The target is the ATP-dependent Clp protease proteolytic subunit from Bacteria candidate phyla.

Target sequence: MQIVNYIASGFGIHDSLTVFGREHDAAVTITGYGPIMSMGVLILQAGDIRRMPSNSRMLLHPTSTRISGDIGRAEFHIEEARALYTMYTEIISERVRNAGKEMTPEDVSNLMQANAGVGTHLTSEQALEFGLIDEIV

Starting nanobody (VHH), numbered sequentially along the chain: EVQLVESGGGLVQAGGSLRLSCAASGSISRFAVMRWYRQAPGKQRELVASIIDSGSTNYVDSVKGRFTISRDNAENTLYLQMNSLKPEDTAVYYCWDRYKSDPNLYYWGQGTQVTVSS

Here is the predicted structure of the unmutated complex.
Amino acid sequence: MQIVNYIASGFGIHDSLTVFGREHDAAVTITGYGPIMSMGVLILQAGDIRRMPSNSRMLLHPTSTRISGDIGRAEFHIEEARALYTMYTEIISERVRNAGKEMTPEDVSNLMQANAGVGTHLTSEQALEFGLIDEIV
Amino acid sequence: EVQLVESGGGLVQAGGSLRLSCAASGSISRFAVMRWYRQAPGKQRELVASIIDSGSTNYVDSVKGRFTISRDNAENTLYLQMNSLKPEDTAVYYCWDRYKSDPNLYYWGQGTQVTVSS
Repeated sequence: MQIVNYIASGFGIHDSLTVFGREHDAAVTITGYGPIMSMGVLILQAGDIRRMPSNSRMLLHPTSTRISGDIGRAEFHIEEARALYTMYTEIISERVRNAGKEMTPEDVSNLMQANAGVGTHLTSEQALEFGLIDEIV
Repeated sequence: EVQLVESGGGLVQAGGSLRLSCAASGSISRFAVMRWYRQAPGKQRELVASIIDSGSTNYVDSVKGRFTISRDNAENTLYLQMNSLKPEDTAVYYCWDRYKSDPNLYYWGQGTQVTVSS
């Protein structure tokens, strides 16, 4: 399942950066260039200083998955996809709460599903106020 | 555990100035991001200004040109210089600091009241 592997790789990158920062007592700076979406939003959250250019957009949008194979294999992949989706919404909502805003994982899911499933676009200023970035460059 | 204590608030007439201080009980060199927030009565807490480890700053539009965020690592203190104060600036002001290497390790101060009379 390539889509599940892609999502798992995004979490792997996020966790590797977090562990690196802790093990080396080092500040990690991550800059998102261009549209910041999908696993890119998550990876940015591993930074101690999370940056985006003033003209960039951040998109909170739903993840999609393709399920194929027999029913037993399909059910297993759906369970994995749900677990990763839950972890994604938990991390994003926690970052927003750290900035003093009320936000549940369900609220994040609603933003991701908004606009007929397109999701929610954030300007750099909105991302800053949400607590999803630290600096507009 | 770090404690943050704000001071410098008070009553001031419109057009006046105040300087807020946020004293940290530990070294502020360990913080990646330091910010001032404010909360007016009946409103949600909102960002005012931020400063990152490199010294780069960001401000919300309503305070640009009037407020200046700064820090003094030797004094372990974050500052907010507020000039040309308006009644709309009336709020409790809070400092907020987040550690390097752990985005879930952050601290809020207790807040200091700023009241701007017309």

All structures and binding effects described here are predicted by computation, and none is measured in a laboratory.

## Round 1: R98→G

The binder's R98, in CDR3, forms a salt bridge with target D134 and a hydrogen bond to the backbone of target D48, while lying near the like-charged target R50. With glycine in its place, the modelled interaction gets weaker, and the starting sequence remains the working design. The variant has no reliable predicted placement. The arginine's bonds probably outweigh any repulsion from its positive neighbour.

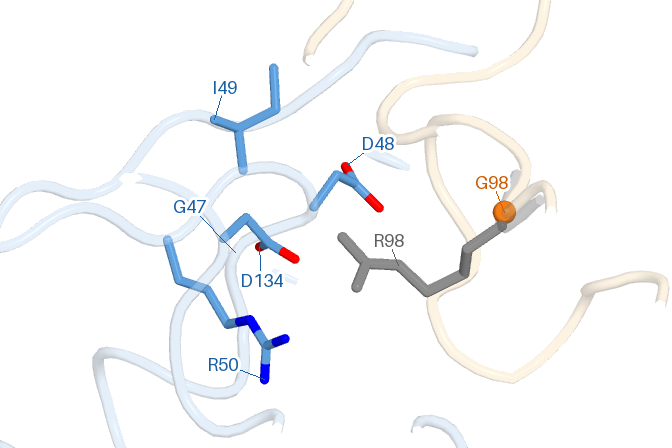
R98→G beside target G47, D48, I49, R50 and D134, with the old side chain in gray, the new residue in orange and the target's residues in blue. Throughout, dashed lines are the polar contacts of just the one model drawn; some don't hold up in repeat predictions, and the text doesn't count them.

## Round 2: A32→K

In CDR1, the binder's A32 rests against target D48. Lysine leaves the predicted interaction about as strong as before and is not kept. It only grazes target A27, D48 and I49, while binder S101 loses its hydrogen bond to the target A26 backbone and binder N104 loses contact with target E94. No salt bridge forms with the nearby aspartate, which may be why the added charge brings nothing.

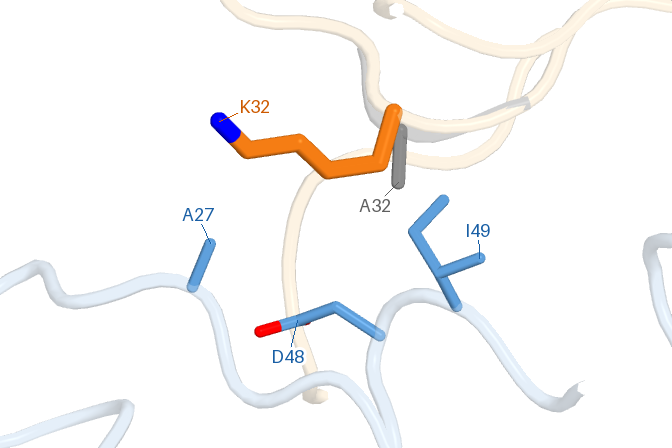
A32→K with target A27, D48 and I49.

## Round 3: R35→I

The CDR1 residue R35 also pairs with target D134 close to target R50, and it hydrogen bonds to the backbone of target I133. Isoleucine makes the modelled interaction much weaker, so the arginine stays. No dependable pose emerges. A short hydrocarbon can supply neither the charge nor the hydrogen bond, a likely cause of the loss.

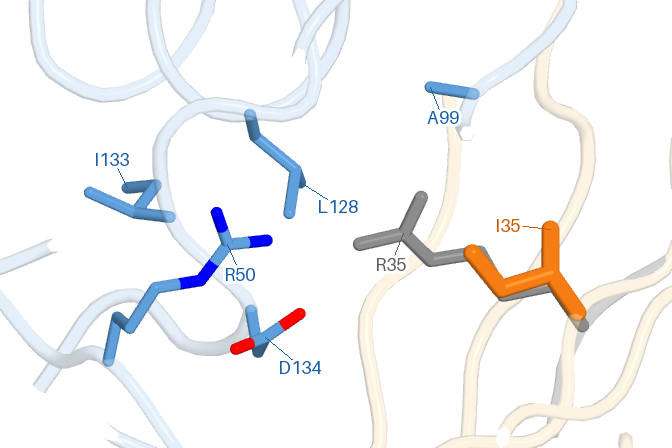
R35→I laid onto the earlier design's pose, with target R50, A99, L128, I133 and D134.

## Round 4: P103→K

The binder's P103, in CDR3, lies against target R95 and makes a backbone hydrogen bond to target N98. With lysine here, the modelled interaction gets stronger, and the mutation enters the working design.

K103 keeps the backbone bond, lies along target Q45, A46 and G47, hydrogen bonds to the A46 backbone and forms a salt bridge with target D48. Binder N104 gives up its packing on target E94 and its hydrogen bond to target N98. Unlike the lysine at position 32, this one reaches an acidic partner, which plausibly more than covers those losses.

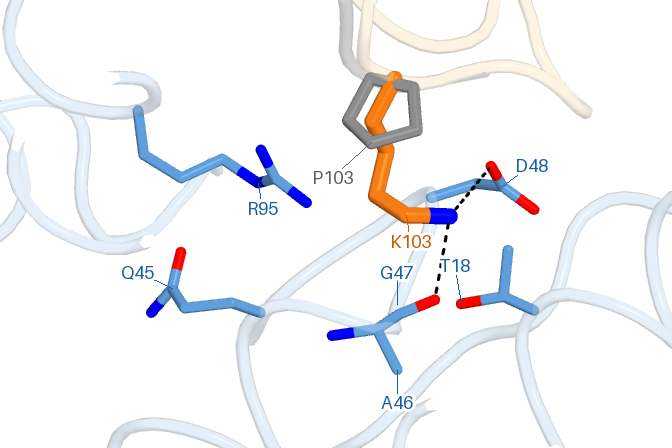
P103→K with target T18, Q45, A46, G47, D48 and R95.

## Round 5: N58→V

In the working design, N58 of CDR2 touches target L128 and hydrogen bonds to the backbone of target I136. Valine weakens the predicted interaction and is dropped. It contacts target L128 and E135, but the hydrogen bond is gone and binder I52 no longer meets target E135. Nonpolar contact appears to be a poor exchange for the amide's bond.

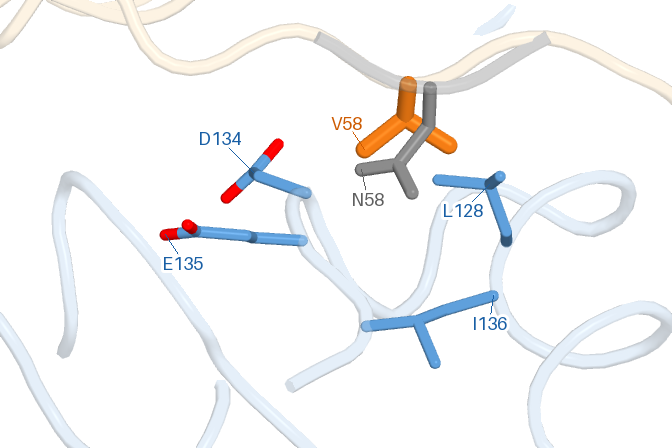
N58→V with target L128, D134, E135 and I136.

## Round 6: R35→E + I52→F + N58→P + Y106→F

These mutations span all three CDRs. Beforehand, binder R35 bonds to target I133 and D134, and binder I52 sits against target I49, D134 and E135. Binder N58 engages target L128 and I136, and binder Y106 both touches and hydrogen bonds to target N98.

The modelled interaction becomes far weaker, and none of the mutations is kept. The variant cannot be placed with confidence. Putting a negative charge beside target D134 is a reasonable suspect given round 3, but the individual effects cannot be separated.

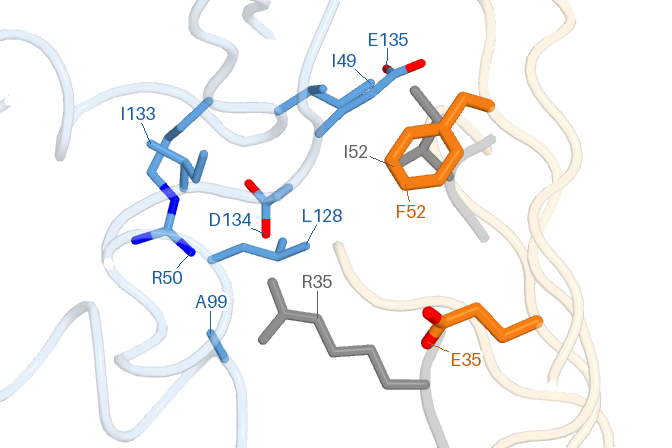
I52→F and R35→E with target I49, R50, I133, D134 and E135 among the residues drawn.

## Round 7: S56→V

The binder's S56, in CDR2, hydrogen bonds to target E135. Changing it to valine gives a weaker computed interaction, so serine is retained. Valine touches the glutamate without bonding to it, and binder K100 loses its contact with target A27. The carboxylate probably prefers a hydroxyl partner to a pair of methyl groups.

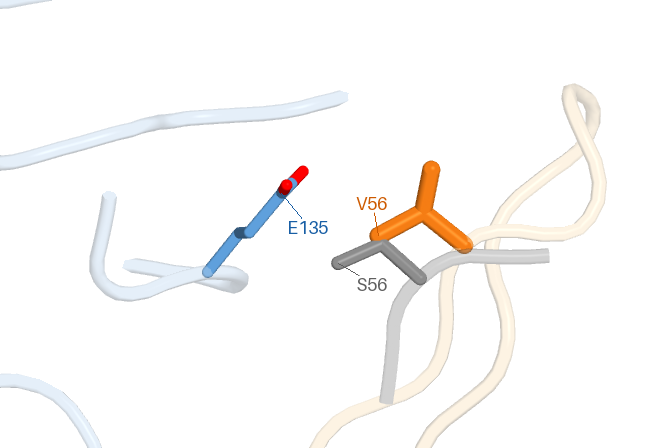
S56→V with target E135.

## Round 8: R98→D

Aspartate reverses the charge of binder R98, the partner of target D134 and the target D48 backbone. The predicted interaction weakens sharply, and the working design is unchanged. There is no trustworthy pose to inspect. Beyond losing the arginine's bonds, an acid here would likely be repelled by both target aspartates, despite the positive target R50 nearby.

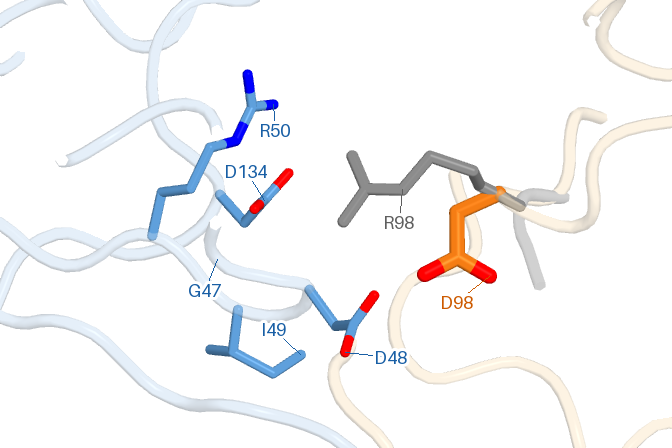
R98→D laid onto the earlier design's pose, with target G47, D48, I49, R50 and D134.

## Round 9: S54→Y

The CDR2 residue S54 makes no lasting contact with the target. Tyrosine strengthens the modelled interaction and is carried forward. Y54 settles against target I49 and E135 and hydrogen bonds to the latter. The larger side chain seems to cross a gap that serine cannot, offering a ring to the nonpolar isoleucine and a hydroxyl to the acid.

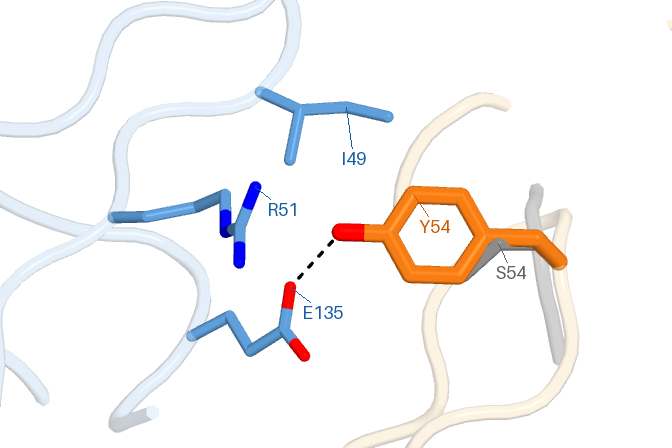
S54→Y with target I49, R51 and E135.

## Round 10: Y106→F

This mutation removes the hydroxyl from Y106 in CDR3, which leans on target N98 and hydrogen bonds to it. Predicted strength is essentially unchanged, and the working design keeps tyrosine. Phenylalanine preserves the packing without the hydrogen bond, suggesting that the bond contributes little.

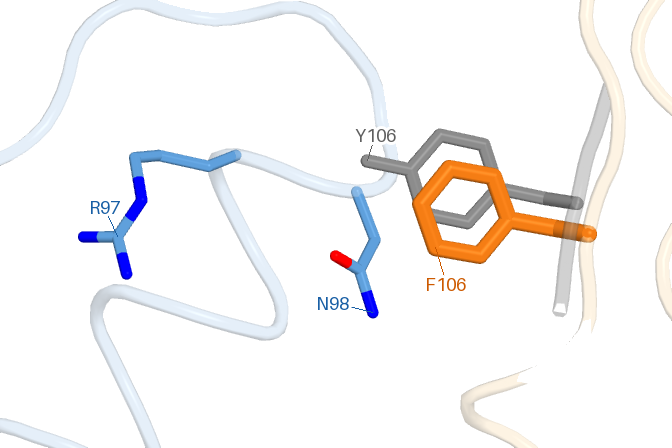
Y106→F with target R97 and N98.

## Round 11: A32→L + S50→T + S101→N + Y106→F

At this stage, binder A32 only brushes target D48 and I49. Contact is similarly faint between S50 in CDR2 and target L128 and D134, and between S101 in CDR3 and target D25. Binder Y106 still touches and bonds to target N98. Together the mutations make the modelled interaction stronger, and all four join the working design.

L32 now fits against target A27, D48 and I49, and N101 contacts target D25 and hydrogen bonds to it. T50 remains as marginal as the serine, while F106 keeps only its packing. The longer side chains at 32 and 101 are plausible contributors, especially as Y106→F alone is neutral, but neither is tested separately.

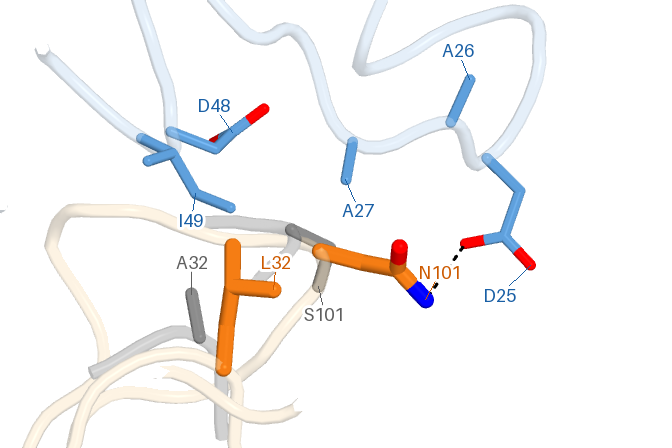
S101→N and A32→L with target D25, A26, A27, D48 and I49.

## Round 12: M34→R

The binder's M34 lies in CDR1 and has no persistent contact with the target. With arginine, the computed interaction gets stronger, and the mutation is adopted.

R34 makes no steady contact either, so its own contacts do not explain the gain. Elsewhere, binder K100 gains a hydrogen bond to the target A26 backbone, plus packing and a salt bridge with target D48. Binder L32 loses touch with target I49, binder N101 loses its bond to target D25, and binder K103 stops packing against target A46. An indirect rearrangement of the loops may be responsible.

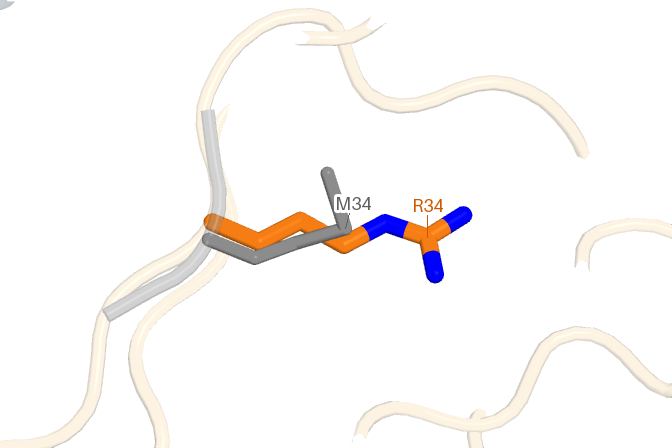
M34→R, with no target residue close enough to be drawn.

## Round 13: K103→Y

By now the binder's K103 only skims target E94. Tyrosine leaves the modelled interaction about level, so lysine stays. Y103 hydrogen bonds to target D25, while binder E46 comes close to the like-charged target E129. These effects may cancel, or position 103 may matter less now that it no longer pairs with target D48.

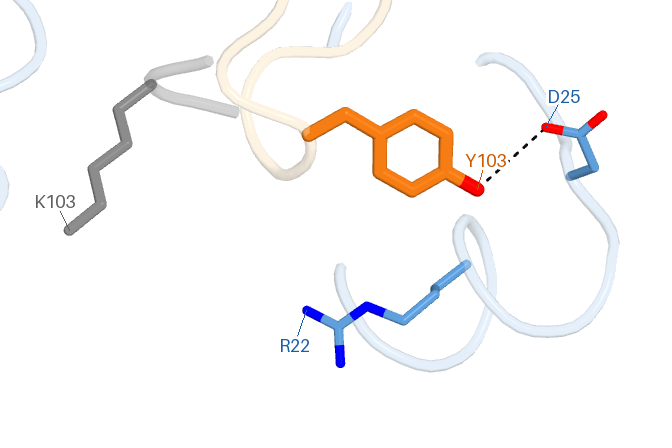
K103→Y with the old binder laid onto the new pose, beside target R22 and D25.

## Round 14: I52→M + S56→D + R98→H + Y99→W

In CDR2, I52 contacts target I49, D134 and E135, and S56 hydrogen bonds to that same glutamate. In CDR3, R98 holds target D48 and D134, and Y99 hydrogen bonds to target D25. The predicted interaction is much weaker after the four mutations, and all are discarded.

The variant finds no convincing position on the target. Losing the arginine and setting an acid beside target E135 could both hurt, though this round cannot apportion the effect.

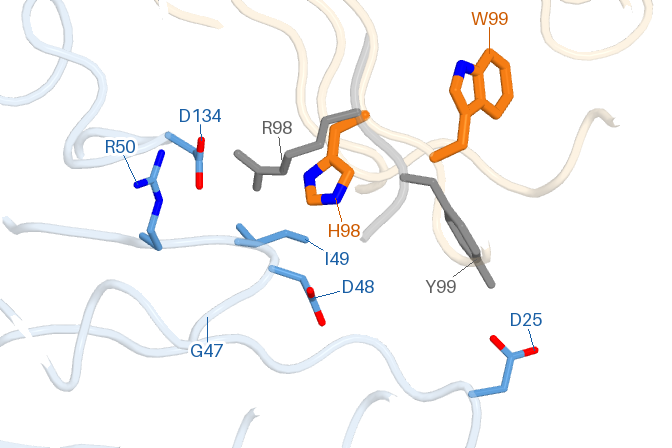
R98→H and Y99→W laid onto the earlier design's pose, with target D25, G47, D48, I49, R50 and D134.

## Round 15: R98→H

Here histidine alone replaces binder R98, which still links target D134 and the target D48 backbone. The modelled interaction gets far weaker, and arginine is kept.

H98 touches target D48 but makes neither the salt bridge nor the hydrogen bond. Binder Y54 loses contact with target I49, and binder N101 loses its bonds to target G47 and D48, although framework Y37 gains one to the target A99 backbone. Taken with glycine and aspartate, the shorter, mostly neutral histidine suggests that this site needs arginine's reach and positive charge.

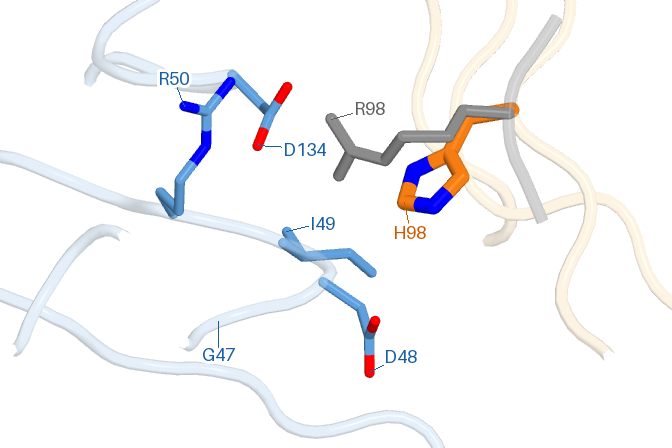
R98→H with target G47, D48, I49, R50 and D134.

## The resulting design

The best design overall is the working design from round 12, carrying A32→L + M34→R + S50→T + S54→Y + S101→N + P103→K + Y106→F. Its modelled interaction is far stronger than the starting nanobody's, and its interface is predicted with confidence.

Final sequence: EVQLVESGGGLVQAGGSLRLSCAASGSISRFLVRRWYRQAPGKQRELVATIIDYGSTNYVDSVKGRFTISRDNAENTLYLQMNSLKPEDTAVYYCWDRYKNDKNLFYWGQGTQVTVSS

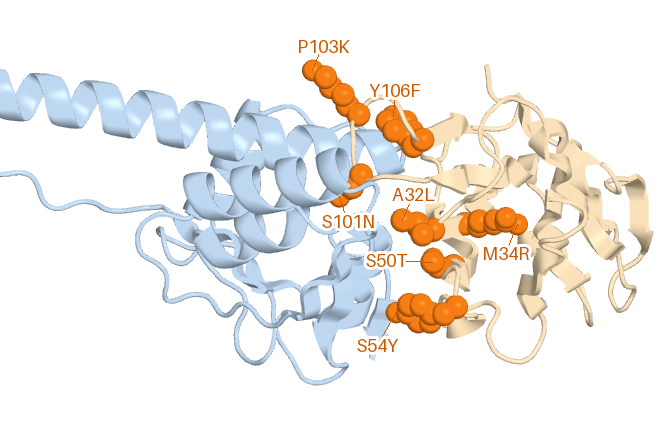
The whole final complex, with the target in pale blue, the binder in pale orange and the side chains that differ from the start as orange spheres.

## What this target wants from a binder

Above all, the predictions favor arginines at binder positions 35 and 98, each pairing with target D134 and bonding to the target's backbone. In CDR2, they favor hydrogen bonding alongside packing: Y54 and S56 offer hydroxyls to target E135, N58 bonds to the target I136 backbone, and I52 and Y54 cover target I49.

They also favor a CDR3 lysine that can reach target D48, a role held first by K103 and finally by K100. Leucine at binder position 32 and asparagine at 101 suit the same patch, though their support comes only from a combined change. Binder R34 appears to help indirectly, and either tyrosine or phenylalanine serves at position 106 against target N98.

The changes to avoid, on these predictions, are shorter, neutral or acidic replacements for binder R35 or R98, and nonpolar residues such as valine in place of the hydrogen bonding side chains at 56 and 58.